The surface this binder covers has two parts: a patch of short helices near the target's N-terminus, and a C-terminal tail rich in aspartate and glutamate that ends in a leucine and a phenylalanine. The target is methylated-DNA--protein-cysteine methyltransferase from Actinomycetes, possibly just one domain of it, and the binder is a nanobody. All structures and effects on binding described here are computed rather than measured, and may be mistaken.

Target sequence: MNDELHERIRAVIADVPAGTVATYGDVAALSGAPSPRMVGRALAEDGHDLPWHRILRANGTPAPHLLHEQLERLRAEGVLADGEKVDLRKYRWRPDGDEPGEDEPPGLF

Starting nanobody: QLQLVESGGGLVQAGGSMRLSCAASRNYIIIAAGWHRQAPGKQRELVAKIVDGTATYADSVKGRFTISRDNTKNTVYLQMNSLKVEDTAVYYCAARFPLGRVIYWGQGTQVTVSS

In silico complex, binder last:
């Protein structure tokens, strides 16, 4: 993984606000990482100072080995789970927030 | 929040060169980018775009302008060479991110080409 991609993955994860969550796939899409697995590798290698607990699998579940700690940290931030699953429709981070953007009409680019 | 900020505009003599920059406020991958311009009394027009690594240009600027990206700085550039008085306009950066279909626009930067 080159330094540019590694730093972009870290920057995207650092941007996830308390009270929200993102998937490994969301981070991959925003960072340009080739796969969600590469995001997981970056977190395992260099994620100790990042809000890693806000990053979930595609179905809204924590990584299995961190289940208890991840859900506890999320609960402290107001993110509640139903059993082991967080409802992504409710808590998923929207990086644009309320930014005034326009849907692209055909031919704008 | 996510913003695009243009820089590099100003006054330049005809025949000169200028490079415009467009920086995103977040370090997210840019999947498509373009430069538009609007001269006084004219409609905004596409000048250059880069989509999937392929650059395309308006006929009026081909061979003189070059669009590029620097992924290490998350910045889009427009290199403008052999400038003409008719290139005088406000230049706007536009970009798409992996955030749905929304297009983000910068505030614009004035380019004035004097004879």
């Amino acid at each position: 993984m080159n330094d540019e991609l590694h730093e972009r993955i870290r920057a995207v994860i650092a941007d996830v606000p308390a009270g929200t969550v993102a998937t490994y796939g969301d981070v991959a899409a925003l960072s340009g990482a080739p796969s969600p697995r590469m995001v997981g590798r970056a977190l395992a290698e260099d994620g100790h100072d990042l809000p890693w607990h806000r990053i979930l699998r595609a179905n809204g579940t924590p990584a299995p080995h961190l289940l208890h700690e991840q859900l506890e940290r999320l609960r402290a931030e107001g993110v509640l789970a139903d059993g082991e699953k967080v409802d992504l429709r409710k808590y998923r981070w929207r990086p644009d927030g309320d930014e005034p953007g326009e849907d692209e009409p055909p031919g704008l680019f | 929040q996510l913003q695009l900020v243009e820089s590099g505009g100003g006054l330049v003599q005809a025949g000169g060169s200028m490079r415009l920059s467009c920086a995103a406020s977040r370090n997210y991958i840019i999947i498509a980018a373009g430069w538009h311009r609007q001269a006084p009394g004219k409609q905004r027009e596409l000048v250059a775009k880069i989509v999937d690594g392929t650059a395309t240009y308006a006929d009026s600027v081909k061979g003189r302008f070059t669009i590029s990206r620097d992924n290490t700085k998350n910045t889009v550039y427009l290199q403008m060479n052999s400038l003409k008085v008719e290139d005088t306009a406000v230049y706007y950066c536009a970009a798409r991110f992996p955030l749905g279909r929304v297009i983000y626009w910068g505030q614009g930067t004035q380019v004035t080409v004097s004879s």

Numbering runs sequentially along each chain, not by an antibody scheme. In the starting model, CDR1 lies on the helices, with binder Y28 against target V12 and L30 and hydrogen-bonded to target D15. CDR3 extends along the tail, and target L108 and F109 settle against the binder's loops and framework. Each mutant is built on, and compared with, the best design so far, called the parent sequence.

T56D/V102N leaves predicted affinity about the same. Binder position 56 makes no lasting contact as either residue. In CDR3, valine 102 rests on target G101 and E102, whereas asparagine hydrogen-bonds to target D96. Hydrogen bonds to target R8 and E4 disappear elsewhere, perhaps offsetting the gain. Neither replacement is kept.

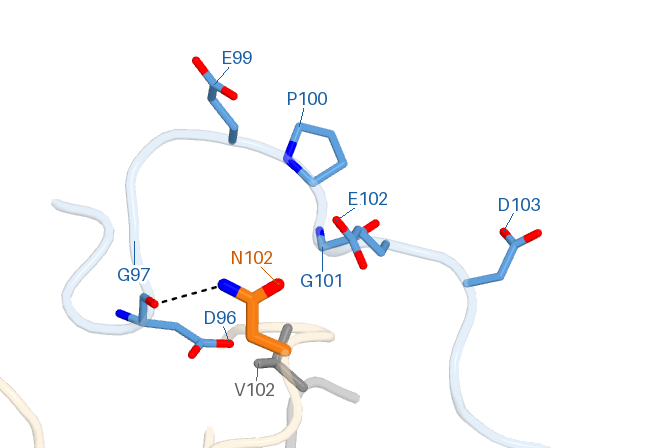
V102N beside target D96, G101 and E102, with the old side chain gray, the new one orange and target residues blue. In every panel, a dashed line is a polar contact in that particular model; only those that persist from model to model count as bonds in the text.

With P98L/R101Y, predicted affinity falls sharply. In the parent sequence, CDR3 P98 sits against target A29, and binder R101 only grazes target E104. The mutant cannot be placed reliably on the target, so there are no new contacts to read. Losing proline's rigidity may unsettle the loop, but the tyrosine could also be responsible. Both are dropped.

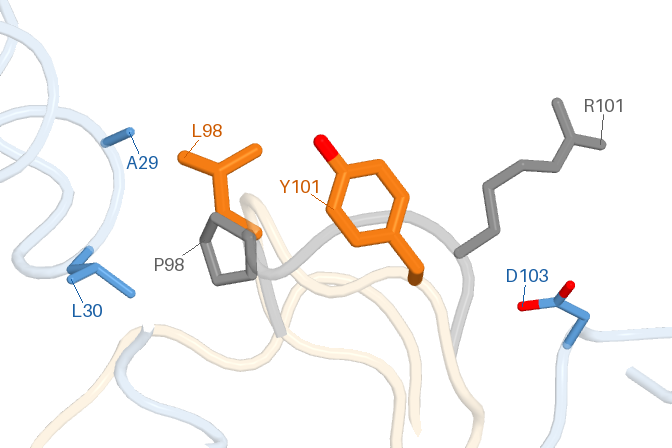
P98L/R101Y, overlaid on the parent's pose, with target A29, L30 and D103.

The mutant I29N/A32P scores far below the parent sequence and is discarded. Binder I29 originally touches target R8, S31 and G32 and shares a backbone hydrogen bond with target L30, while binder A32 meets target F109. No dependable arrangement emerges for the mutant. Either a polar residue at a packing site or a proline constraining the backbone could disrupt CDR1.

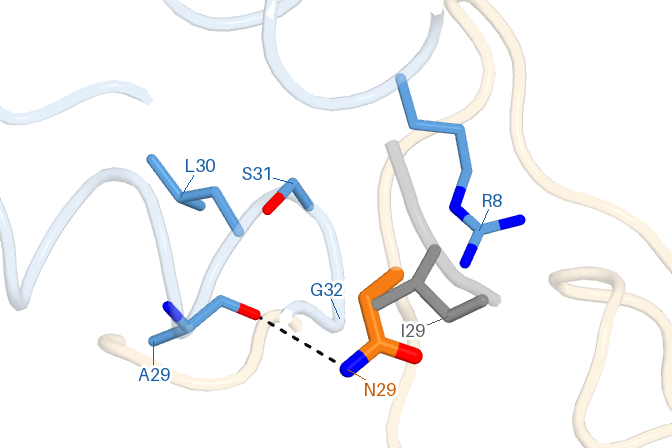
I29N with target R8, L30, S31 and G32.

L99F/I103H makes the modelled interaction much weaker. Phenylalanine at binder position 99 keeps the leucine's partners, target L30, P95 and D96. Histidine at 103 still touches target E104, but loses the isoleucine's packing against target L108 and F109 and its backbone hydrogen bond with target E102. This suggests that the tail's hydrophobic tip needs a nonpolar partner, although the two CDR3 replacements are not tested separately. The parent sequence stands.

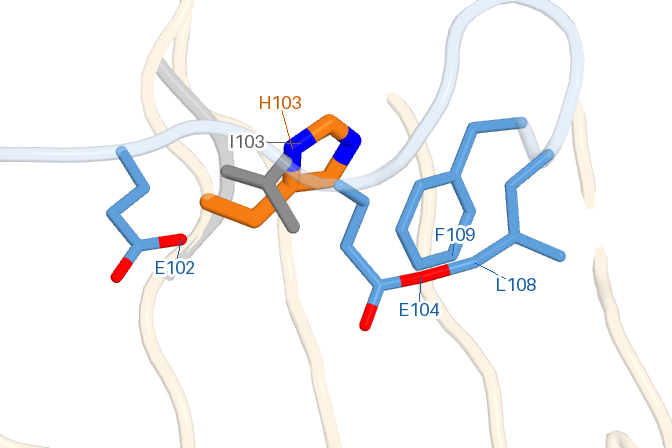
I103H with target E102, E104, L108 and F109.

G100L is predicted to bind more tightly. Glycine at this CDR3 position has no consistent partner, whereas leucine lies against target P95 and D96, plausibly burying nonpolar surface on the proline ring. Neighbouring binder L99 exchanges target P95 for target D26 and A29, and binder Y28 adds packing against target D15. As the only replacement, G100L gets the credit and enters the parent sequence.

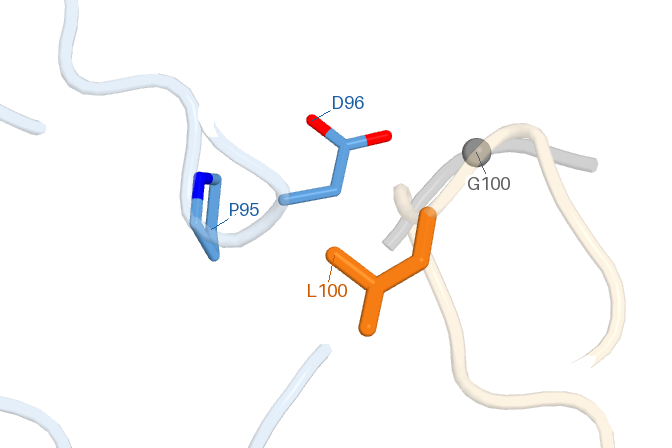
G100L, with the parent overlaid on the mutant's pose, beside target P95 and D96.

For L99S/R101K, predicted affinity is lower. Binder L99 spans target D26, A29 and L30, while the small, polar serine hardly reaches A29. Lysine at 101 keeps a backbone hydrogen bond to target D96 but lacks the arginine's salt bridge to it, and also its unfavorable closeness to target R94. Lost packing, the lost salt bridge or both may explain the drop, and the pair is rejected.

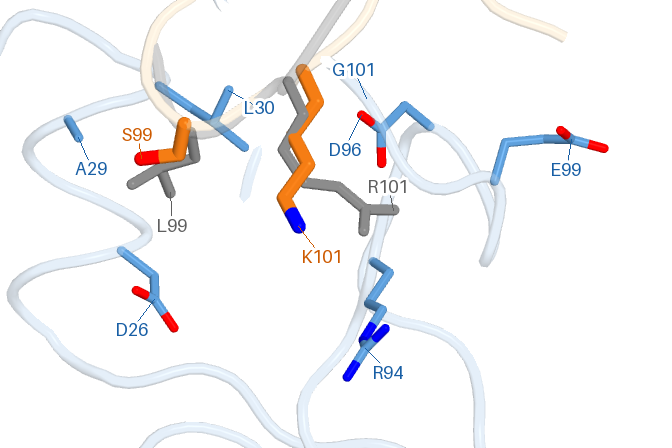
L99S/R101K with target D26, A29, L30, R94 and D96.

Y28F/L100K is predicted to bind far more weakly. Phenylalanine lacks the hydroxyl with which binder Y28 can hydrogen-bond to target D15, and lysine puts a charge where binder L100 covers target P95 and D96. Either might be costly, but the mutant's position on the target is too uncertain to tell. Neither goes forward.

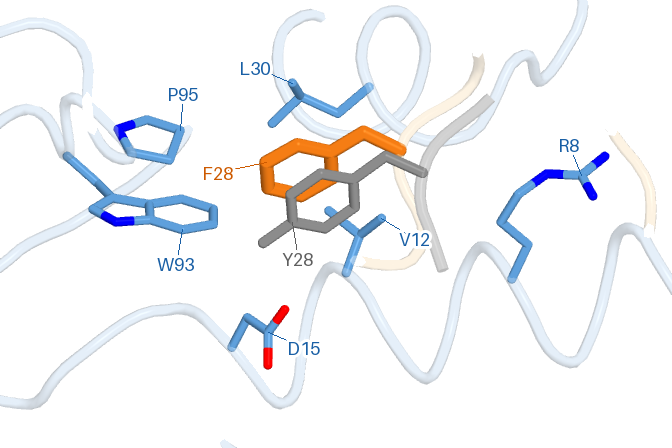
Y28F with target V12, D15, L30, W93 and P95.

A32V scores about level with the parent sequence. Alanine and valine at this CDR1 position both contact target F109, so the site appears to accept a slightly larger nonpolar group without rewarding it. Alanine stays.

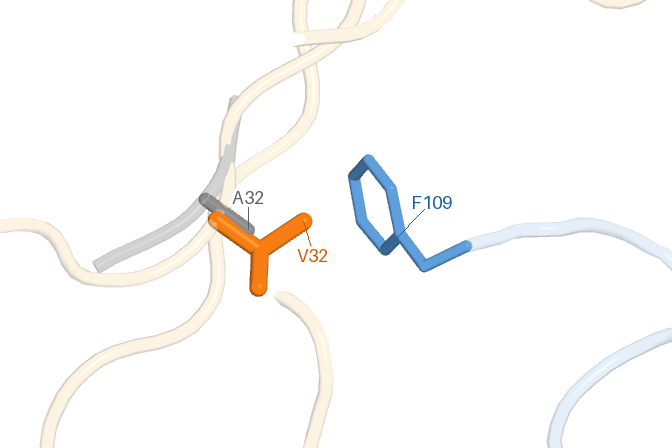
A32V beside target F109.

With V51R/V102N, predicted affinity rises. In CDR2, V51 has no regular contact, but arginine forms a salt bridge with target E104, a natural match for an acidic tail. Binder position 102 moves from brushing target P100 and E102 to a backbone hydrogen bond with target D96. Because V102N brings no gain alongside T56D, the arginine is the likelier contributor, though that comparison involves a different parent and does not isolate it. Both replacements are carried forward.

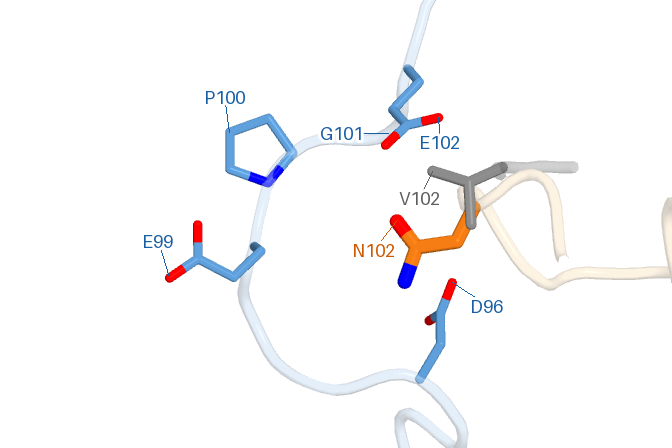
V102N with target D96, E99, P100, G101 and E102.

The modelled interaction gets weaker with P98A. The binder's proline ring rests on target A29 and L30, which alanine scarcely reaches. Proline probably supplies both packing and a defined CDR3 shape, a reading that also fits the loss with P98L/R101Y. It remains in place.

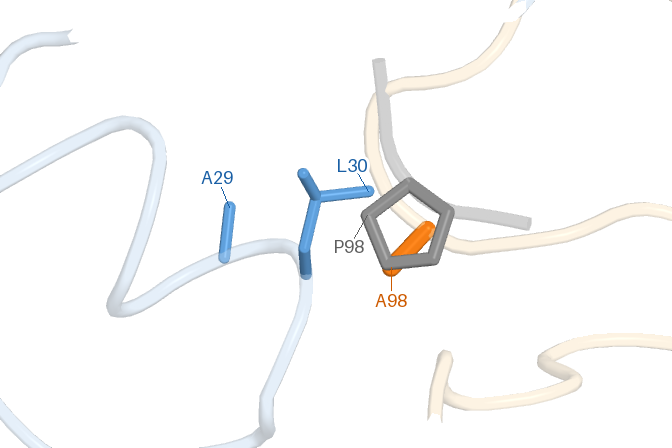
P98A beside target A29 and L30.

R96V/N102K produces no clear change in predicted affinity. Valine at binder position 96 gives up the arginine's salt bridge with target E104 but still touches that residue and target F109. Lysine at 102 loses the backbone hydrogen bond to target D96. New hydrogen bonds from binder N27 and N71 to target R8 may compensate. The parent sequence is retained.

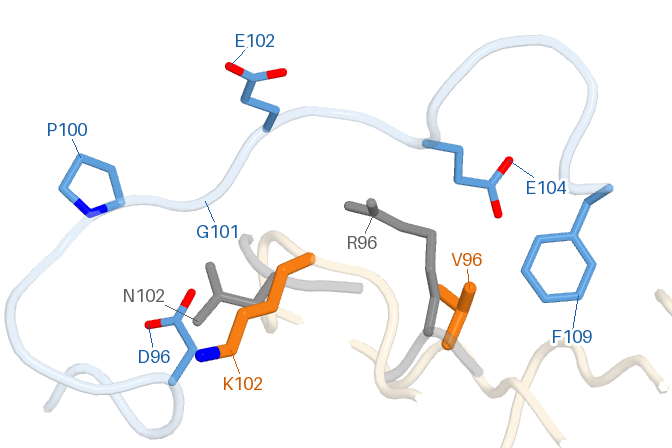
R96V/N102K with target D96, E102, E104 and F109.

The mutant N102H/Y104F is predicted to bind about as tightly as the parent sequence and is not adopted. Histidine preserves the backbone hydrogen bond to target D96 and leans on target D96 and E99. Binder position 104 only skims target D96 with either ring, so its hydroxyl seems to matter little.

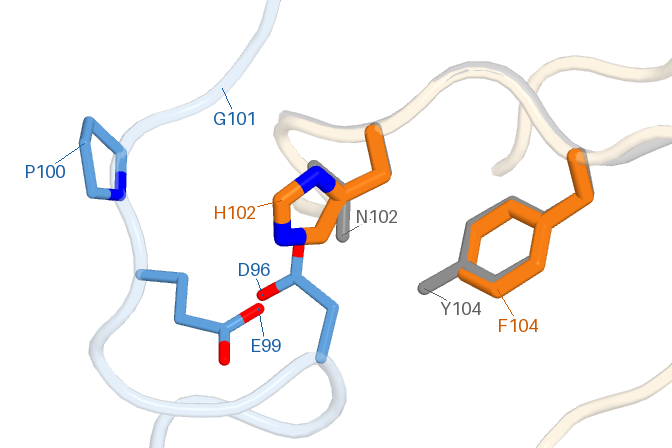
N102H/Y104F with target D96, E99, P100 and G101.

Predicted affinity holds steady with I29L. Both isomers touch target G32 and make the backbone hydrogen bond with target L30, so moving the branch point apparently changes little at this CDR1 site. Isoleucine is kept.

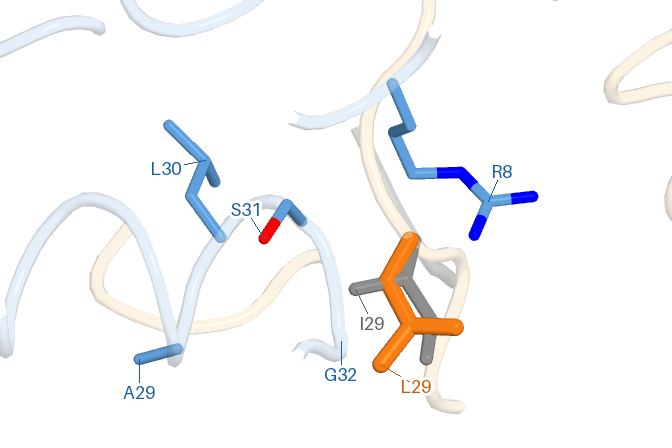
I29L with target R8, L30, S31 and G32.

G34K/Y104W scores below the parent sequence. In place of marginal contacts, the CDR1 lysine gains a salt bridge with target E104 and packing against target F109, and the CDR3 tryptophan settles on target D96. However, binder R51 loses its own bridge to E104, and binder K49 and A94 lose hold of target F109. The new contacts may simply displace more useful ones. Both replacements are set aside.

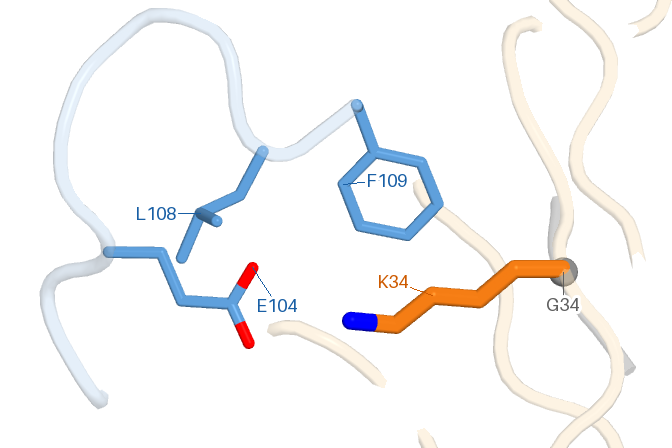
G34K with target E104, L108 and F109.

For I29Y/I31A, predicted affinity is higher. Tyrosine retains the backbone hydrogen bond with target L30 and extends the packing from target G32 to S31 as well. Binder N27 and N71 pick up contacts with target R8, while binder L99 lets go of target L30. A broad ring may suit the surface left open by serine and glycine. Binder position 31 makes no sustained contact either way, but could influence CDR1's shape, so the credit belongs to the pair. Both join the parent sequence.

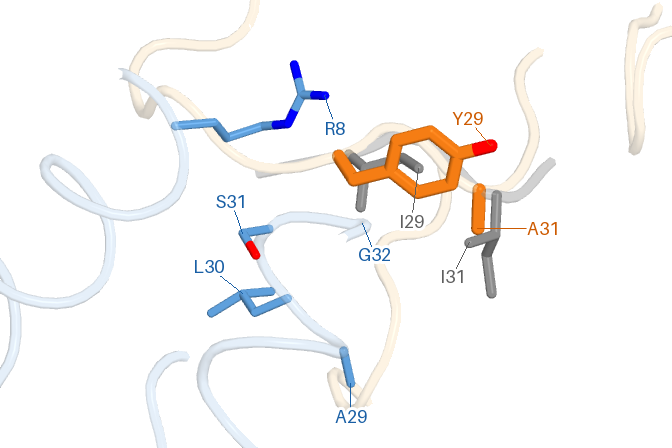
I29Y/I31A with target R8, L30, S31 and G32.

Predicted affinity falls steeply with Y29V/G34L. Valine keeps the backbone bond with target L30 but no longer reaches target S31. Leucine presses on target L108 and F109, where glycine leaves room, and binder H36 loses its hydrogen bond to the L108 backbone. CDR1 packing against target R8 and D15 also recedes. Reduced coverage of the helices and crowding at the tail's tip are both possible causes. The mutant is discarded.

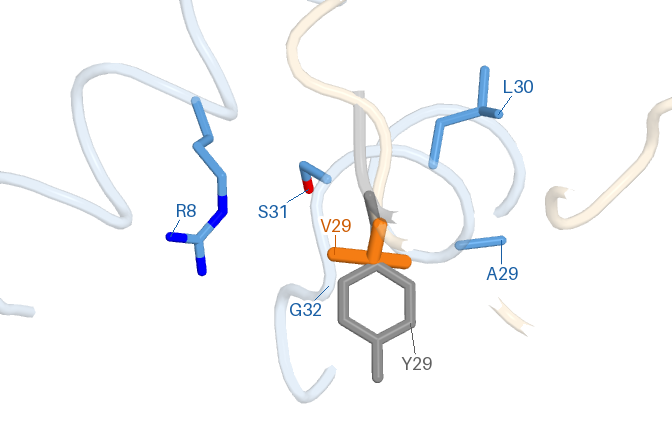
Y29V with target R8, L30, S31 and G32.

The best design overall carries I29Y/I31A/V51R/G100L/V102N. It is predicted to bind far more tightly than the starting nanobody, and its interface is modelled with confidence.

Final nanobody: QLQLVESGGGLVQAGGSMRLSCAASRNYYIAAAGWHRQAPGKQRELVAKIRDGTATYADSVKGRFTISRDNTKNTVYLQMNSLKVEDTAVYYCAARFPLLRNIYWGQGTQVTVSS

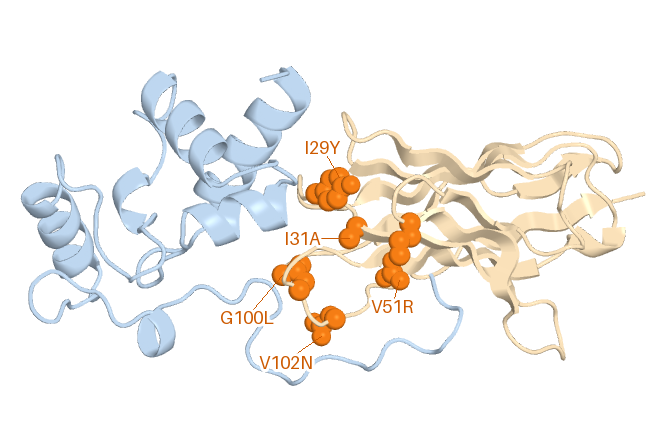
The whole final complex, with the target pale blue, the binder pale orange and side chains that differ from the start as orange spheres.

The predictions favor a binder that holds the helices and the tail together. On the helices, this means binder R26 and Y28 facing target D15, a broad side chain such as tyrosine at 29 over target S31 and G32, proline at 98 against target A29 and L30, and a sizeable nonpolar residue at 99. Leucine at binder position 100, covering target P95 and D96, is the one gain traced to a single replacement.

Along the tail, the favored design places arginines at binder positions 51 and 96 near target E104, although the latter can be exchanged in at least one combination. Binder R101 and N102 hydrogen-bond to the stretch around target D96, with position 102 tolerating several side chains. Target L108 and F109 sit among binder A32, H36, K49, A94, I103 and W105, and the models appear to prefer an aliphatic residue at 103 and glycine at 34.

The clearest thing to avoid is removing binder P98. Paired replacements also argue, less directly, against stripping the hydroxyl from binder Y28, putting proline at 32, filling the space at 34, shrinking residue 29, or making positions 99, 100 and 103 polar. Even against so acidic a tail, added positive charge is not consistently favored, and a new salt bridge has to be weighed against the contacts it displaces.